# Designing a nanobody against a histidine phosphatase family protein

The target is a histidine phosphatase family protein, possibly a single domain of it.

Target sequence: MQQNTQRLILMRHAKAEPAGSAADEIRPLALKGRRQATAAAGMLNELEIVPDTIWCSTALRTKQTLELVNGKLDNPAPVEFRSELYIARVRDLLTMIQELDGVSTLLIVGHEPVMSATAAYLASEQSDQGAYYQARIGVPTASFMVLESQLPWAQWDGKAVDLQMLARPEVQ

Starting nanobody: QVQLVESGGGLVQPRGSLRLSCAASGFTGRIFFMSWYRQAPGKEREMVSTILFLIGEKNYSDSVKGRFTISRDNAKNTVYLHMNSLKPEDTAVYYCNAYTDSKDPWGQGTQVTVSS

The site was mostly helical, including the target's Arg34 and a stretch from Leu60 to Lys72 where leucines lie among charged side chains. Residues are numbered sequentially along each chain, not by an antibody scheme. All structures and binding outcomes here came from computation, and none was measured.

## Step 1: Phe32Tyr

Phe32Tyr, in CDR1, left predicted affinity essentially unchanged. Phenylalanine had rested against the target's Glu67, Leu68, Gly71 and Lys72, and tyrosine kept all but Glu67. The added hydroxyl brought no apparent benefit, so the starting design remained the running best.

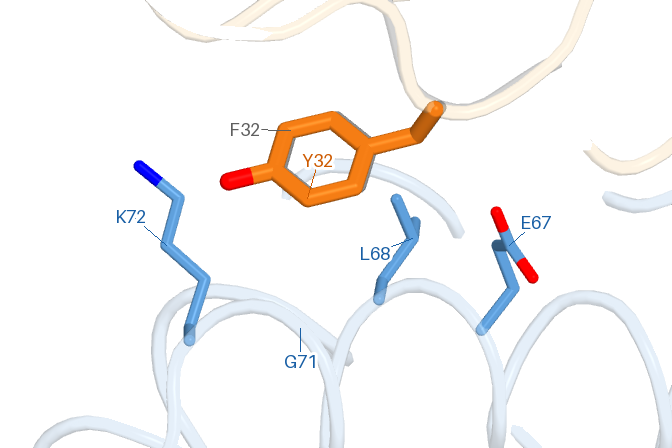
Phe32Tyr beside Glu67, Leu68, Gly71 and Lys72, with the old side chain gray, the new one orange and these target residues blue. Here and below, any dashes link polar atoms that lie close in one sampled model; the description keeps to bonds found in a majority of the models.

## Step 2: Asn97Tyr

In CDR3, Asn97Tyr was computed to be strongly unfavorable and was dropped. Asparagine had formed a hydrogen bond with the target's Arg34. The variant could not be placed reliably, so crowding by the much larger ring is only a possible explanation.

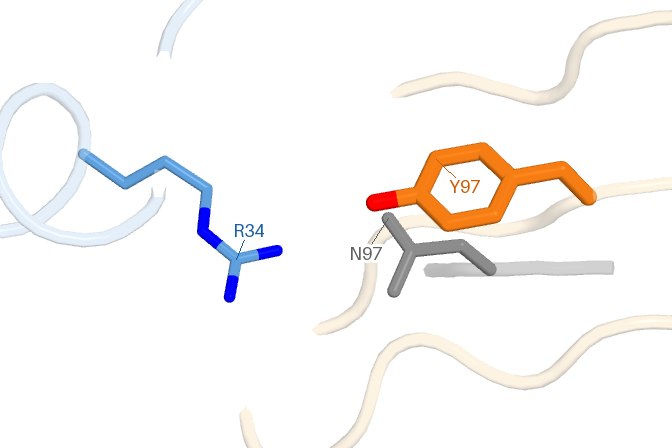
Asn97Tyr beside the target's Arg34.

## Step 3: Phe32Lys

Predicted affinity decreased with Phe32Lys, which was not kept. Of the ring's target partners, lysine retained only Leu68. Binder Leu52 gained contact with target Glu67, but the binder lost Arg30's hydrogen bond to target Gly71 and Asp101's salt bridge to target Lys72. A flexible, charged chain probably covers this patch less well than a flat ring.

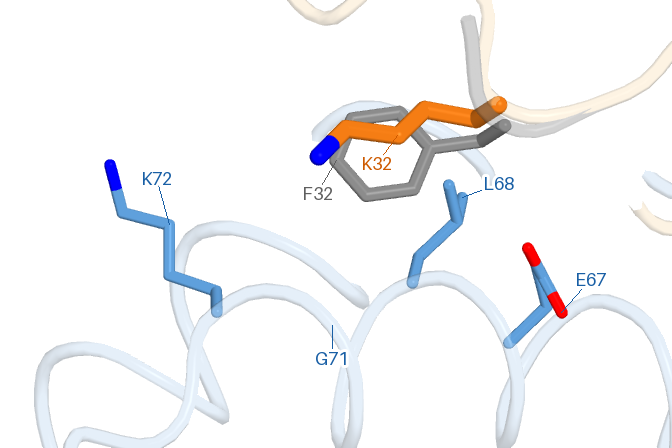
Phe32Lys with the target's Glu67, Leu68, Gly71 and Lys72.

## Step 4: Asp101Trp

The CDR3 edit Asp101Trp sharply decreased predicted affinity and was discarded. Tryptophan lay against the target's Thr38 and Lys72, replacing the salt bridge to that lysine. Binder Phe32 also lost touch with the lysine, and CDR2 contacts shifted. Bulk appeared to be a poor substitute for a complementary charge.

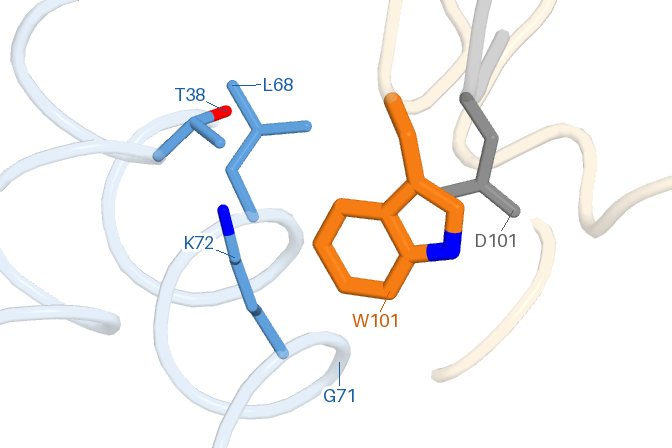
Asp101Trp near the target's Thr38, Leu68, Gly71 and Lys72.

## Step 5: Phe32His and Phe33Gln

Together, Phe32His and Phe33Gln were computed to be highly unfavorable, and neither was kept. Binder Phe33 had covered the target's Arg34, Gln64 and Leu68, beside the patch under Phe32. No dependable bound structure emerged. Making both rings' positions more polar may have removed important hydrophobic packing, but the two effects cannot be separated.

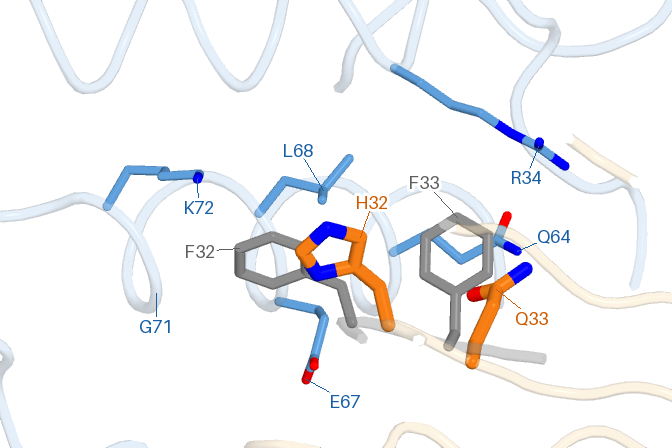
Phe32His and Phe33Gln with the target's Arg34, Gln64, Glu67, Leu68, Gly71 and Lys72.

## Step 6: Leu52Ser

A large decrease in predicted affinity followed Leu52Ser in CDR2, so leucine stayed. It had leaned on the target's Lys63, whose long hydrocarbon stem can support nonpolar packing. Serine may be too short and polar for that role, although the variant's position was too uncertain to tell.

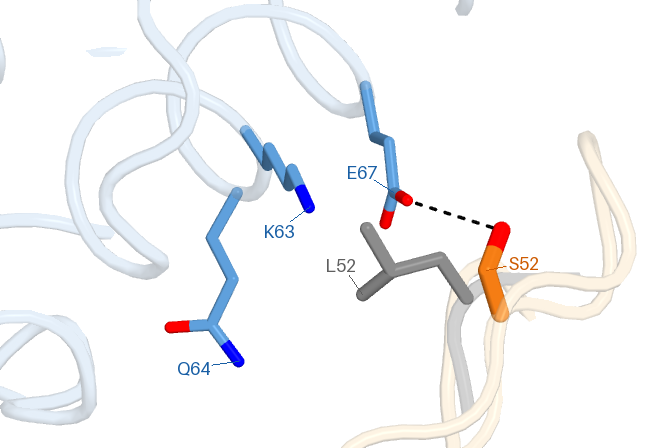
Leu52Ser near the target's Lys63, Gln64 and Glu67.

## Step 7: Phe32Lys and Thr50Gln

Pairing Phe32Lys with the CDR2 edit Thr50Gln was computed to be unfavorable, and both were dropped. Lysine again reached only the target's Leu68. Glutamine preserved threonine's contact with target Leu60 and added a hydrogen bond to target Gln64. Other binder contacts appeared, while CDR3 lost hydrogen bonds to the target's Arg34 and Thr38. Phe32Lys had already fared poorly alone, and glutamine did not rescue it.

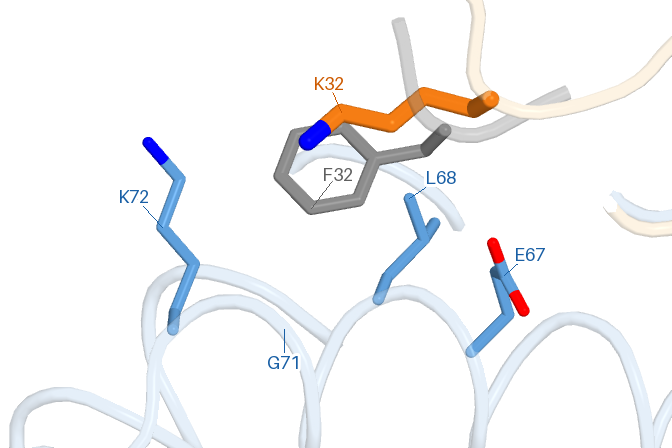
Phe32Lys beside the target's Glu67, Leu68, Gly71 and Lys72.

## Step 8: Arg30Leu

With Arg30Leu in CDR1, predicted affinity decreased steeply, leaving the starting design as the running best. Arginine had donated a hydrogen bond to the backbone of target Gly71, which a leucine side chain cannot do. That loss is a plausible cause, but there was no trustworthy model of the complex to confirm it.

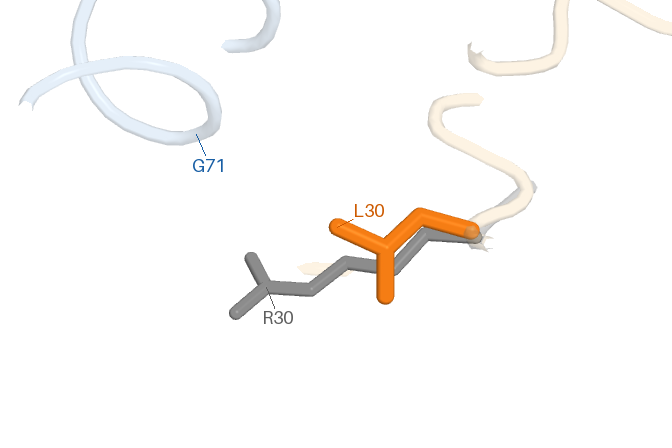
Arg30Leu beside the target's Gly71.

## Step 9: Leu54Ser and Tyr99Gln

Leu54Ser in CDR2 and Tyr99Gln in CDR3 together increased predicted affinity, and this variant became the running best. Serine gave up leucine's packing against target Glu67 but kept the backbone hydrogen bond to it. Tyrosine had touched the target's Arg34 and Leu68, with hydrogen bonds to Thr38 and the Arg34 backbone. Glutamine engaged only Arg34, through packing and a hydrogen bond. These contacts do not explain the gain, and neither edit can be credited alone.

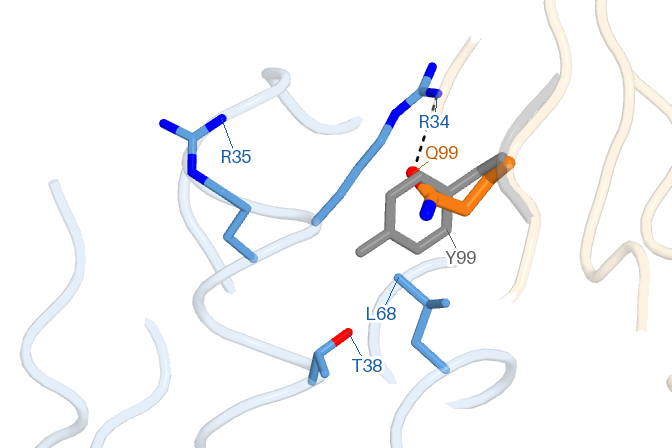
Tyr99Gln among the target's Arg34, Arg35, Thr38 and Leu68.

## Step 10: Gln99Ser

Gln99Ser was computed to be favorable and was carried forward. Serine still touched target Arg34, though without glutamine's hydrogen bond. That arginine now formed a hydrogen bond with the backbone of binder Ala98 and a salt bridge with binder Asp104. The smaller side chain may have let CDR3 settle around it, outweighing a lost backbone hydrogen bond between binder Asp101 and target Lys72.

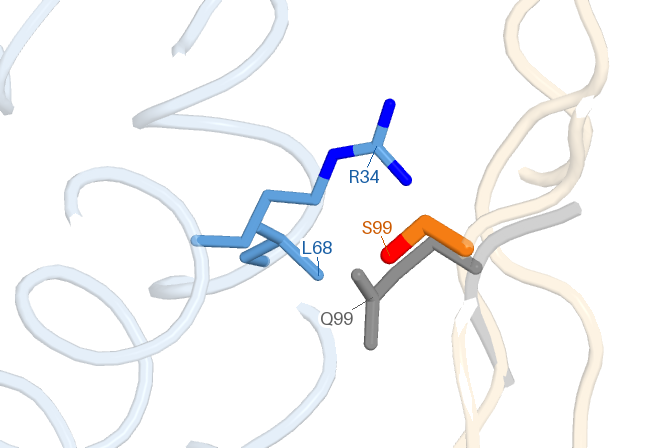
Gln99Ser with the target's Arg34 and Leu68.

## Step 11: Phe32Tyr

On the new running best, Phe32Tyr made no appreciable difference to predicted affinity and was not adopted. Both rings sat against the target's Leu68, Gly71 and Lys72, suggesting that either fits. Binder Asp101 gained a salt bridge to target Lys72 without evident net benefit.

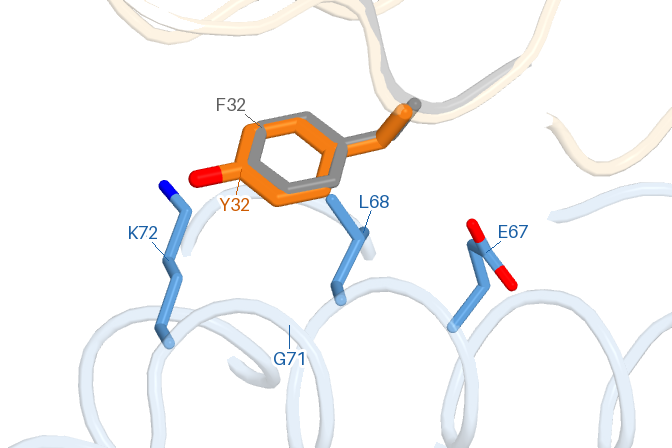
Phe32Tyr near the target's Glu67, Leu68, Gly71 and Lys72.

## Step 12: Ile55Leu

Predicted affinity increased with Ile55Leu in CDR2, and the edit joined the running best. Leucine kept isoleucine's packing against the target's Leu66, Glu67 and Phe81, along with the backbone hydrogen bond to Glu67, and also reached target Val79. The two side chains are isomers, so the gain probably reflects shape: leucine branches farther from the backbone.

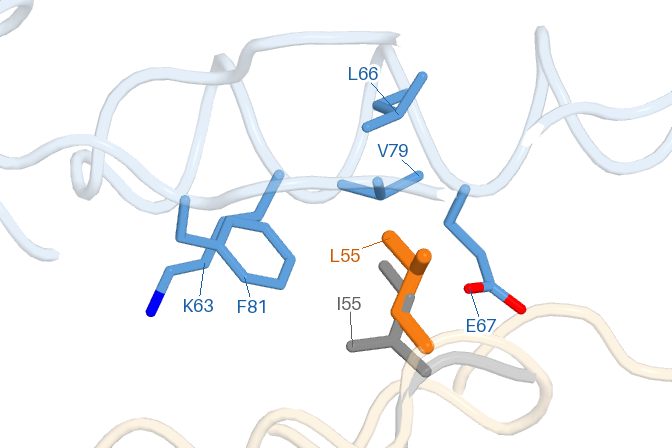
Ile55Leu among the target's Lys63, Leu66, Glu67, Val79 and Phe81.

## Step 13: Leu52Lys

Leu52Lys was computed to be strongly unfavorable and was set aside. Leucine now lay against the target's Lys63 and Glu67, whereas lysine only grazed them. Binder Phe53 and Ser54 also lost their backbone hydrogen bonds to that glutamate. Taken with the serine result, this suggests that position 52 needs nonpolar bulk, despite the nearby negative charge.

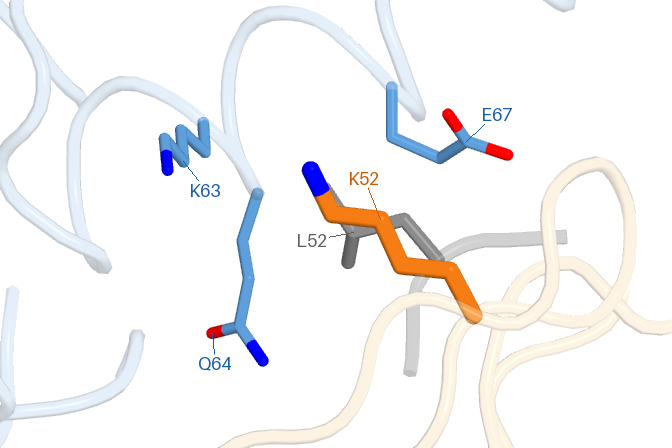
Leu52Lys beside the target's Lys63, Gln64 and Glu67.

## Step 14: Arg30Leu and Phe33Ser

Combining Arg30Leu with Phe33Ser greatly decreased predicted affinity, and neither was retained. Leucine lost arginine's bond to target Gly71 and found no stable partner. Serine merely brushed target Gln64, giving up the ring's contacts with Arg34 and Leu68. Because Arg30Leu had been very costly alone, serine's share of the loss is unknown.

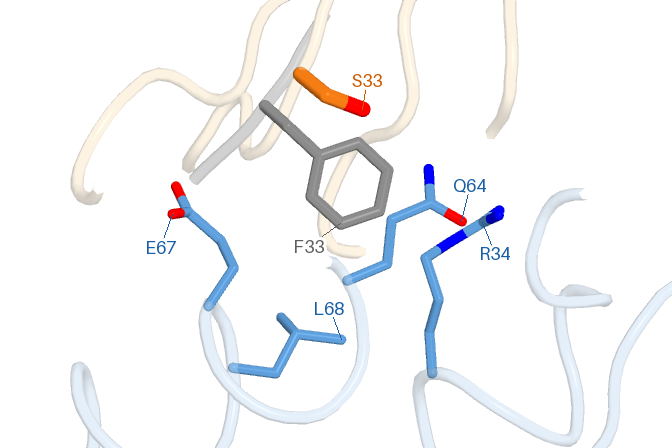
Phe33Ser with the target's Arg34, Gln64, Glu67 and Leu68.

## Step 15: Thr50Pro

Predicted affinity held about level with Thr50Pro, so the running best kept threonine. Either residue contacted target Leu60, suggesting that the hydroxyl was dispensable. Binder Phe33 gained contact with target Glu67, while binder Asn59 lost contact with target Leu60.

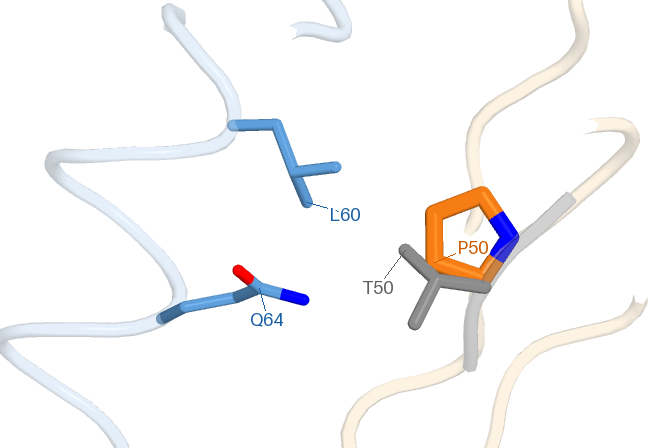
Thr50Pro near the target's Leu60 and Gln64.

## The final design: Leu54Ser, Ile55Leu and Tyr99Ser

The best design overall came from step 12, and its predicted affinity was far higher than that of the start. Its interface was modelled with confidence.

Final nanobody: QVQLVESGGGLVQPRGSLRLSCAASGFTGRIFFMSWYRQAPGKEREMVSTILFSLGEKNYSDSVKGRFTISRDNAKNTVYLHMNSLKPEDTAVYYCNASTDSKDPWGQGTQVTVSS

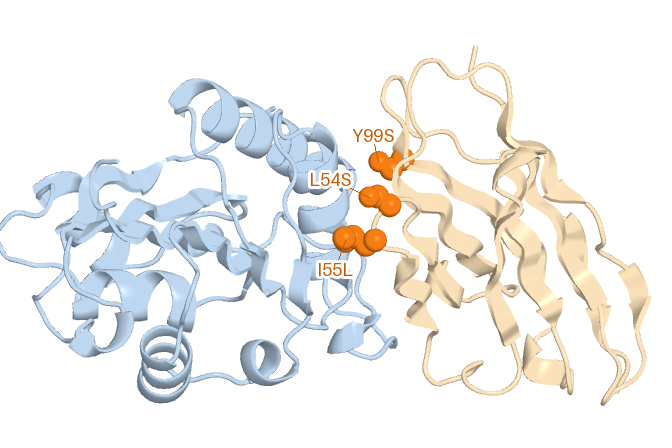
The final complex, with the target pale blue, the binder pale orange and the side chains from Leu54Ser, Ile55Leu and Tyr99Ser as orange spheres.

## What this target wants from a binder

In CDR1, the predictions favored Arg30 for bonding to the backbone of target Gly71, and phenylalanine or tyrosine at position 32 over target Leu68, Gly71 and Lys72. They were also consistent with keeping binder Phe33, although it was never edited alone.

In CDR2, they favored Leu52 against target Lys63, and Leu55 in the hydrophobic patch of target Leu66, Val79 and Phe81. The backbone of binder residues 53 to 55 held target Glu67, while position 50 tolerated threonine or proline.

In CDR3, they favored a small residue at position 99, with Asn97, the Ala98 backbone and Asp104 engaging target Arg34, and an acidic Asp101 facing target Lys72.

The predictions argued against large aromatics at binder positions 97 and 101, serine or lysine at 52, lysine at 32 and leucine at 30.